# A nanobody against a Microbacterium SRPBCC domain-containing protein

A lone cysteine, set in a helix and accompanied by several tryptophans, marked the site studied here on an SRPBCC domain-containing protein from Microbacterium. The binder was a nanobody of 112 residues, numbered sequentially along its chain. All structures and effects were computed, and none was confirmed by experiment.

Target sequence: MGELALHVVVAAHRDELWQDFVDMSLFAQWWWPFADTTYVADVREGGTYRFASESAGIGVHGSYLSVIDTHRLDFSWQWEDDDPVVPRPAPSTVRIAFTDADDATTSVEIVHEAASDELESLRQGWEHCLQRLVARYV

Starting nanobody: EVQLVESGGGLVQAGGSLRLSCVASGITDGLYAMAWYRQPPGNERDWVATIIYFGTSYADSVKGRFTVSRDNAKNTLYLQMNSLEPEDTATYYCWDWEREIWGQGTLVTVSS

Backbone model:
């Protein structure tokens, strides 16, 4: 088990940026490039979520472990691999912190705890998605 | 312009293995969301496997036998195909989800 940490600064107020993570109509605009993705989320402590694309054959689901309005979003992360021969990866944990930065900007810190051999792939995935998020706020 | 070129196809006996490659040229930001498809003779293209940085997924018919991987330093996507069956005979294509481009295909023939 290991941990990756990422940090980005986004040109948006914290409450505005929060909506990009908790309002699925906004989240769908930046997450990943599969247009047929179904986004289902009950964004509250104990709620569940699932994001899945049938055409791409991928998905991820989990439960929200902590939801502190505009400040903190923690959730479990289970990649969807339904191959009965290959063991499913253990669930991992994502923790996201939102803090005010310079005027009209937000600092976003993401910590993903996962198996050590998954960390580089997860880092690259987060970096790509976060680049798409940042690009929304020129 | 971005182009995808597959290679590694050929004739192989049932139970054998092949490794396909898909080399991307003209890219600067990596192969984020890629897939393999296959088109059996006389049929439509069927999804085989998807890879994004977060993880992979496979069609039921190839799970446990095929492995998708990538080498970002070479801008190359791979498909390792083991325990091949005659039903795996097809032209195999790589697909880039973000750029919406196909490769030209590489033929795999599995004989009994």
């Amino acid at each position: 088990m290991g941990e990756l940490a990422l940090h980005v600064v986004v040109a948006a107020h914290r409450d505005e940026l929060w909506q990009d993570f908790v309002d699925m109509s906004l989240f769908a605009q930046w997450w990943w490039p599969f247009a047929d993705t179904t986004y289902v989320a009950d964004v509250r402590e104990g709620g569940t979520y699932r994001f899945a694309s049938e055409s791409a054959g991928i998905g991820v689901h989990g439960s929200y472990l902590s939801v502190i309005d505009t400040h903190r979003l923690d959730f479990s992360w289970q990649w969807e691999d339904d191959d009965p021969v290959v063991p499913r990866p253990a669930p991992s944990t994502v923790r996201i912190a939102f803090t005010d930065a310079d005027d009209a900007t937000t600092s976003v810190e993401i910590v993903h705890e996962a198996a050590s051999d998954e960390l580089e792939s997860l880092r690259q995935g987060w970096e790509h998605c976060l680049q798409r998020l940042v690009a929304r706020y020129v | 312009e971005v182009q995808l070129v597959e290679s590694g196809g050929g004739l192989v006996q049932a139970g054998g293995s092949l490794r396909l490659s898909c080399v991307a040229s003209g890219i600067t930001d990596g192969l984020y969301a890629m897939a393999w498809y296959r088109q059996p003779p006389g049929n439509e293209r069927d999804w085989v496997a998807t890879i994004i940085y977060f993880g992979t997924s496979y069609a039921d018919s190839v799970k446990g036998r095929f492995t998708v991987s990538r080498d970002n330093a070479k801008n190359t996507l791979y498909l390792q195909m083991n325990s091949l069956e005659p039903e795996d005979t097809a032209t195999y294509y790589c697909w880039d989800w973000e750029r919406e481009i196909w490769g030209q295909g590489t033929l795999v023939t599995v004989s009994s």

In the starting model, the binder's Phe54, in CDR2, sat among the target's Cys129, Trp31, Trp77, Trp79 and Trp126. CDR1 and CDR3 met a target loop bearing Pro33 and Phe34, as well as the helix running from Ser121 to Arg132. The binder's framework approached an acidic target loop around Asp82. Each candidate was a single edit of the incumbent, the best design up to that point, and was judged against it.

## 1. E98T

The predicted effect of E98T, in CDR3, was strongly negative. The binder's Glu98 had rested on the target's Pro33, hydrogen-bonded to His128 and formed a salt bridge with Arg132. Threonine, shorter and uncharged, kept no stable contact, which suggested that both reach and negative charge mattered here. The starting design remained the incumbent.

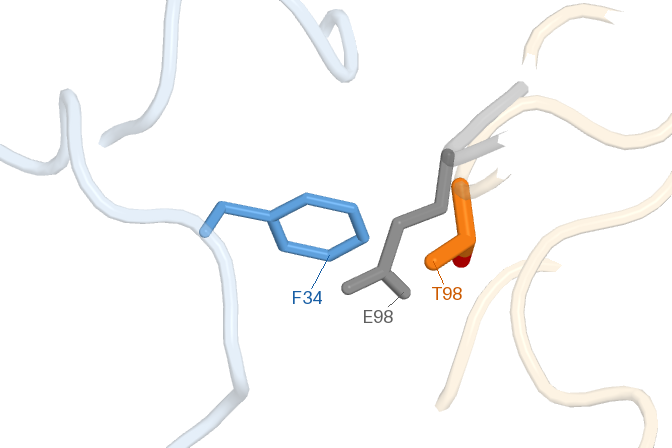
E98T near the target's Phe34, with the old binder laid onto the new pose, the old side chain in gray, the new one in orange and target residues in blue. Here and below, any dashes link polar atoms that lie close in one sampled model; the text counts only contacts that most of the models share.

## 2. Y53D

Y53D, in CDR2, had an essentially neutral predicted effect and was not adopted. Like the tyrosine, aspartate lay against the target's Gln124 and Gly125, and it added a hydrogen bond to the Gly125 backbone. The ring thus seemed dispensable, although the new bond brought no net gain.

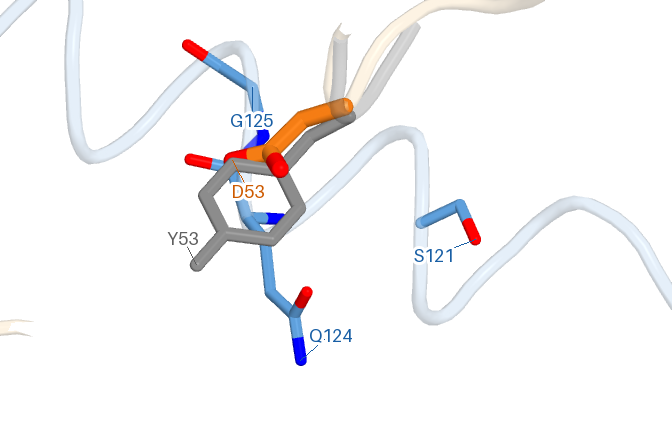
Y53D with the target's Ser121, Gln124 and Gly125.

## 3. T50D

For T50D, also in CDR2, the predicted effect was strongly negative, and the edit was dropped. The binder's Thr50 had hydrogen-bonded to the backbone of the target's Ala56 while touching Ala56 and Ile58. Aspartate held neither residue. The pose shifted, and the binder's framework Trp47 came away from the target's Ala56 and Gly57. A carboxylate probably suited this nonpolar patch poorly, and it could not donate a hydrogen bond as the hydroxyl could.

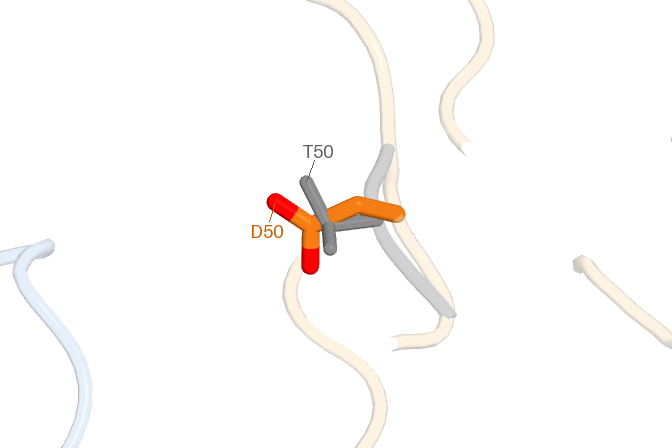
T50D, with the old binder laid onto the new pose.

## 4. Y53L

Y53L had a strongly negative predicted effect, leaving the incumbent unchanged. Leucine abandoned the tyrosine's partners, the target's Gln124 and Gly125, for Trp32 and His128. Elsewhere, the binder's Ala33 lost the target's Phe34, and its Trp47 lost the target's Ala56 and Gly57. A purely nonpolar side chain appears to have sought different neighbours at the expense of the wider fit.

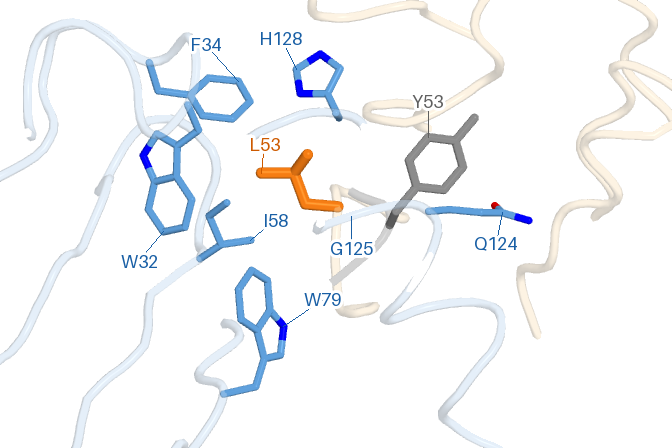
Y53L with target residues including Trp32, Gln124, Gly125 and His128.

## 5. Y53N

With Y53N the predicted effect was positive, and this candidate became the incumbent. Asparagine preserved the tyrosine's packing against the target's Gln124 and Gly125, hydrogen-bonded to Gln124 and bonded through its own backbone to Ser121. The binder's Glu98 also settled against the target's His128. Unlike aspartate or leucine, a neutral amide can both donate and accept hydrogen bonds, which may explain its fit to this polar stretch of helix.

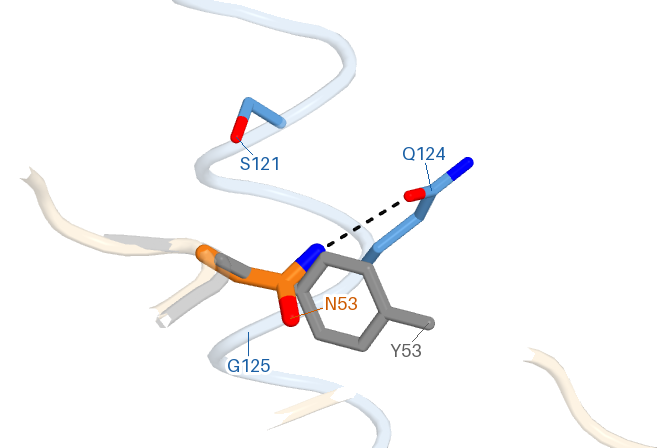
Y53N with the target's Ser121, Gln124 and Gly125.

## 6. S57Q

The CDR2 edit S57Q gave a negative predicted effect and was set aside. The binder's Ser57 had touched the target's Gly57 and Ile58 and hydrogen-bonded to that glycine's backbone. Glutamine gave up this bond and the Ile58 contact, reaching instead to the target's Asp82 and Glu80 backbone. Meanwhile the binder's Phe54 lost the target's Leu122. The new hydrogen bonds apparently did not pay for accommodating a longer side chain.

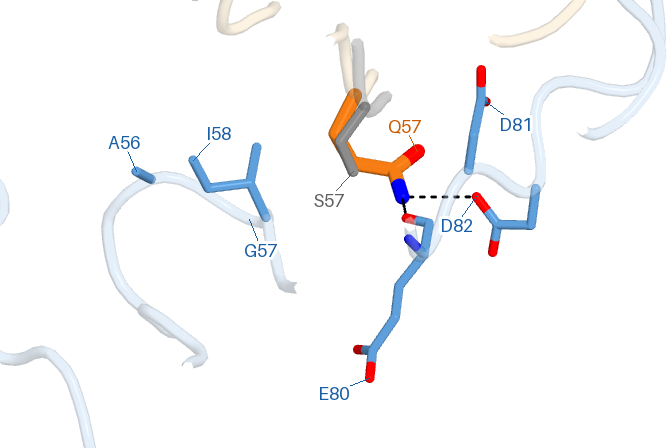
S57Q with target residues including Gly57, Ile58, Glu80 and Asp82.

## 7. Y32F

In CDR1, Y32F had a positive predicted effect and joined Y53N in the incumbent. The binder's tyrosine had touched only the target's Pro33 and His128. Phenylalanine kept both and extended to the target's Trp32, Gly125 and Cys129, while the binder's Asn53 gained a hydrogen bond to the target's Ser121 backbone. Removing the hydroxyl probably let the ring settle further into the largely nonpolar space between loop and helix.

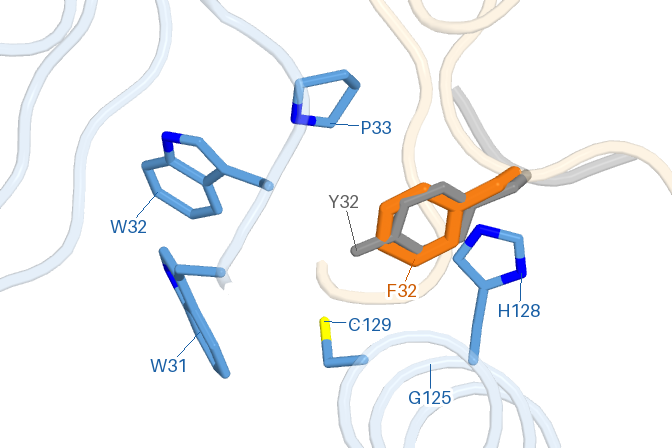
Y32F with target residues including Trp32, Pro33, Gly125, His128 and Cys129.

## 8. F32I

The predicted effect of F32I was strongly negative, so phenylalanine stayed. Of the ring's partners on the target, isoleucine retained only His128. The binder's Ala33 also lost the target's Pro33, and its Asn53 lost its bonds to Ser121. Hydrophobicity alone seemed insufficient, since a short, branched side chain could not span loop and helix as the flat ring had.

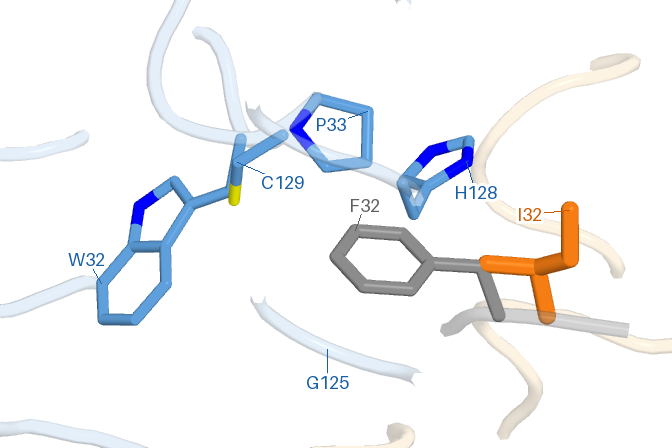
F32I with the target's Trp32, Pro33, Gly125, His128 and Cys129.

## 9. W97Q

W97Q, in CDR3, produced a strongly negative predicted effect and was discarded. The binder's Trp97 had covered the target's Phe34, Ser55 and Ala56. Glutamine kept Phe34, touched Pro33 and hydrogen-bonded to its backbone, but left Ser55 and Ala56. The added bond was presumably a poor exchange for the broad face of the indole.

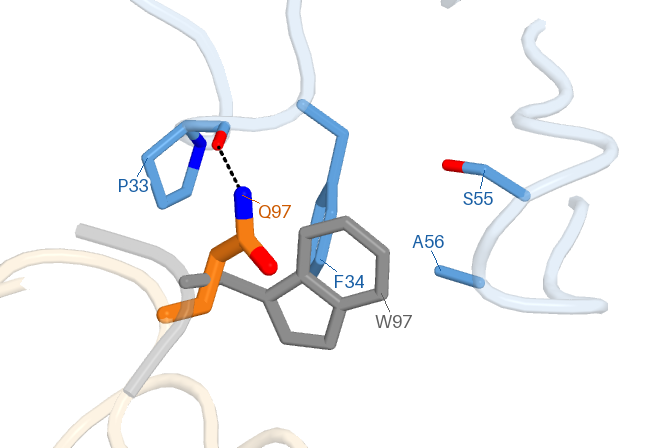
W97Q with the target's Pro33, Phe34, Ser55 and Ala56.

## 10. F54L

At the CDR2 position F54L altered, the predicted effect was strongly negative, and the incumbent stood. Leucine still met the target's Trp31, Trp77, Trp79 and Gly125 and picked up Trp32, but it lost the phenylalanine's contacts with Leu122, Trp126 and Cys129. This tryptophan-lined pocket seemed to need an aromatic ring large enough to reach its helical wall.

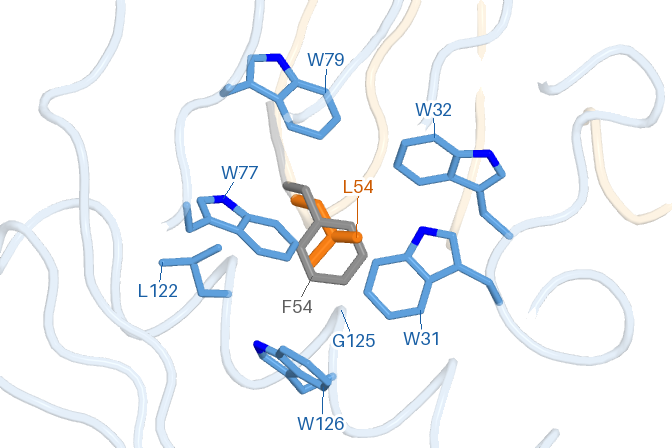
F54L with target residues including Trp31, Trp77, Trp79, Leu122 and Trp126.

## 11. S57G

A positive predicted effect followed S57G, which was carried forward with Y32F/Y53N. Glycine gave up serine's hydrogen bond to the target's Gly57 backbone and only grazed that residue and Ile58. The contacts did not explain the gain. Relief of crowding or greater backbone freedom was possible, and either would agree with the result for glutamine.

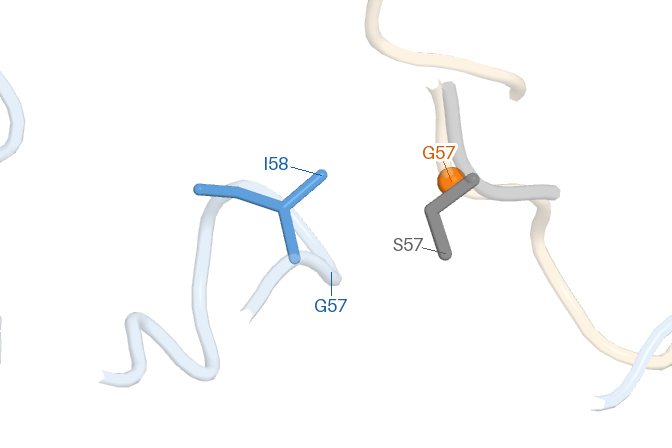
S57G with the target's Gly57 and Ile58.

## 12. F32T

F32T was negative in its predicted effect and was not kept. Threonine touched only the target's His128, giving up the ring's hold on Trp32, Pro33, Gly125 and Cys129. The binder's neighbouring Ala33 lost the target's Pro33 and Phe34 too. New contacts from the binder's framework Lys63 to the target's Asp82 and Pro84 evidently did not compensate.

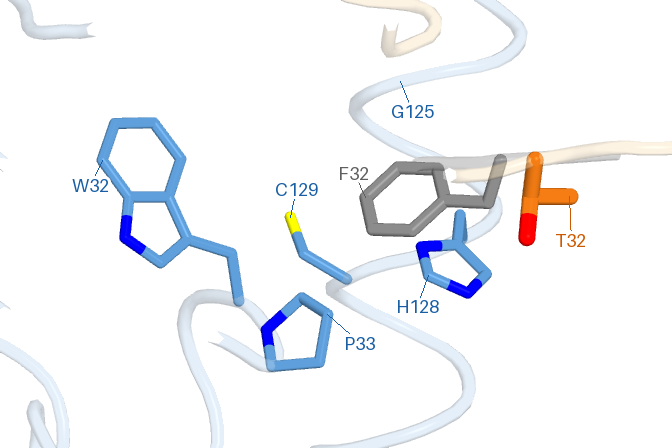
F32T with the target's Trp32, Pro33, Gly125, His128 and Cys129.

## 13. W97L

For W97L the predicted effect was strongly negative, and tryptophan was retained. Leucine held the target's Phe34 but not Ser55 or Ala56, and the binder's Phe32 slipped from the target's Cys129. Polar glutamine and nonpolar leucine had now lost the same partners, which pointed to the indole's size and shape as its important properties.

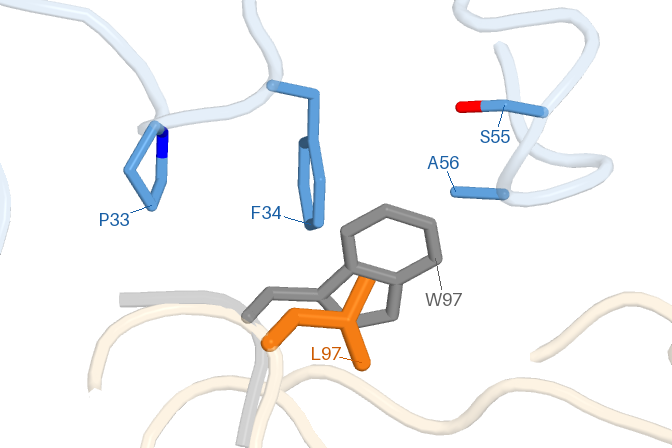
W97L with the target's Pro33, Phe34, Ser55 and Ala56.

## 14. A33V

The CDR1 edit A33V had a negative predicted effect and was passed over. Valine touched the target's Pro33 and Phe34, just as alanine had, and the losses lay nearby. The binder's Phe32 parted from the target's Trp32 and Cys129, and its Thr50 from Phe34. The extra bulk may have propped the binder away from the target loop.

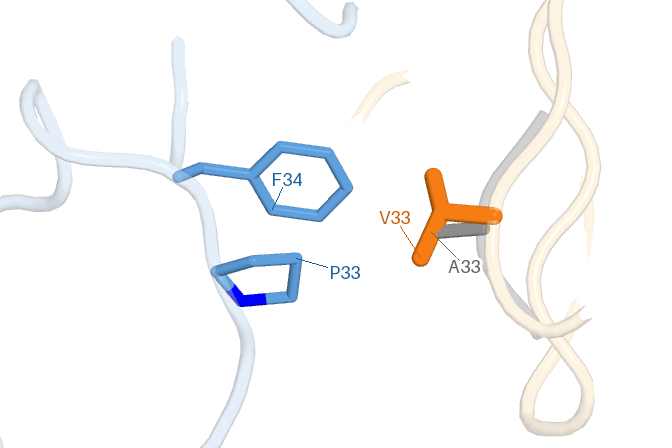
A33V with the target's Pro33 and Phe34.

## 15. F32I

Applied to the incumbent that now carried S57G, F32I gave a negative predicted effect, milder than before, and was again rejected. Isoleucine once more kept only the target's His128, and the binder's Ala33 lost the target's Pro33 and Phe34. The ring was thus preferred in both backgrounds, though the contacts did not clearly explain the smaller penalty.

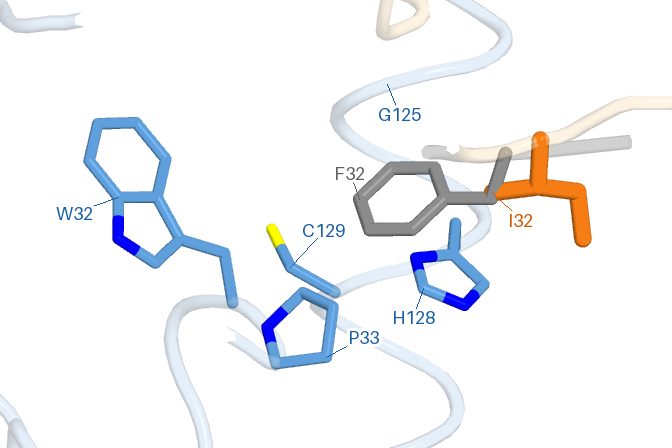
F32I with the target's Trp32, Pro33, Gly125, His128 and Cys129.

## 16. G57R

The predicted effect of G57R was strongly negative, so glycine remained. Where glycine had made almost no contact, arginine lay against the target's Gly57 and Ile58, bonded to that glycine's backbone and formed a salt bridge with Asp82. However, the binder's Asp60 came close to the like-charged Asp82, and its Ala33 and Thr50 lost the target's Pro33 and Phe34, respectively. As with glutamine, a long side chain seemed to cost more than its local bonds returned.

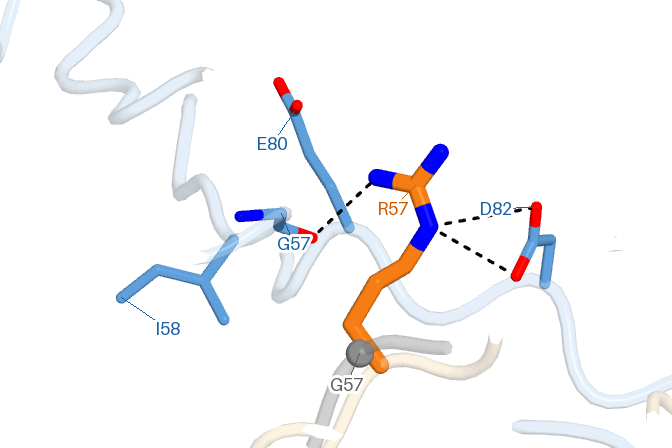
G57R with the target's Gly57, Ile58, Glu80 and Asp82.

## 17. F32L

With F32L the predicted effect was negative, and the incumbent was unchanged. Leucine, like isoleucine and threonine, kept only His128 among the ring's target partners, and the binder's Ala33 and Thr50 both lost the target's Phe34. Because leucine branches further from the backbone, the shared problem was more likely the missing ring than the point of branching.

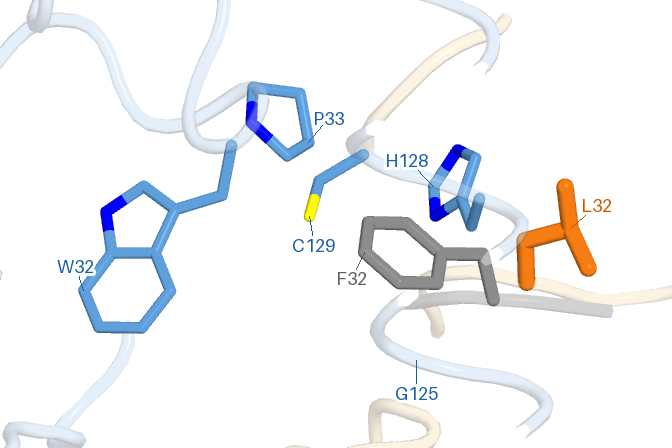
F32L with the target's Trp32, Pro33, Gly125, His128 and Cys129.

## 18. T56H

T56H, in CDR2, was about neutral in its predicted effect and was not adopted. Histidine preserved the hydrogen bond from the binder's backbone to the target's Trp79 and added one to Asp81. The position seemed to contribute mainly through its backbone, which both residues supplied.

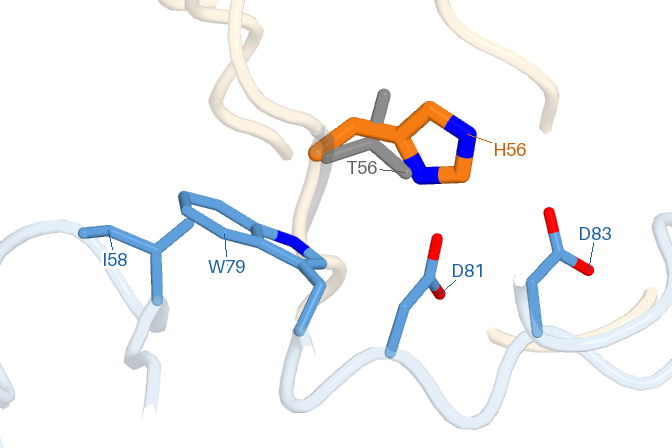
T56H with the target's Ile58, Trp79, Asp81 and Asp83.

## The resulting design

The best design was Y32F/Y53N/S57G. Its predicted effect relative to the start was strongly positive, and its interface was modelled with confidence.

Final nanobody: EVQLVESGGGLVQAGGSLRLSCVASGITDGLFAMAWYRQPPGNERDWVATIINFGTGYADSVKGRFTVSRDNAKNTLYLQMNSLEPEDTATYYCWDWEREIWGQGTLVTVSS

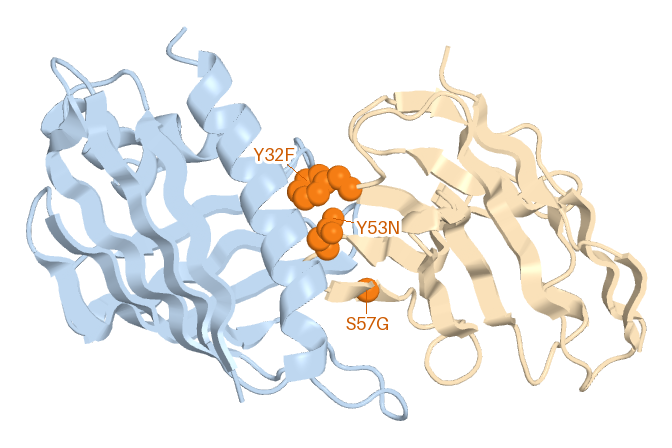
The whole final complex, with the target in pale blue, the binder in pale orange and the side chains that differ from the start as orange spheres.

## What the target wants from a binder

The predictions favoured three aromatic side chains on the binder. Phe54 filled the target's tryptophan-lined pocket, Phe32 bridged the target's Pro33 loop and the helix at His128 and Cys129, and Trp97 covered the target's Phe34, Ser55 and Ala56. Every non-aromatic replacement tried at these positions was unfavourable, and position 32 preferred a ring without a hydroxyl.

Among the binder's polar positions, the predictions favoured glutamate at 98 for the target's His128 and Arg132, a neutral amide at 53 for Ser121 and Gln124, and threonine at 50 for the Ala56 backbone. Small residues suited the rest, with alanine at 33 and glycine at 57, while position 56 accepted either threonine or histidine.

The predictions argued against aspartate at binder position 50, leucine at 53, added bulk at 33 and long side chains at 57. Extra bonds to the target's acidic loop brought no predicted gain in any candidate whose edited side chain made them, whereas preserving the aromatic packing appeared to matter throughout.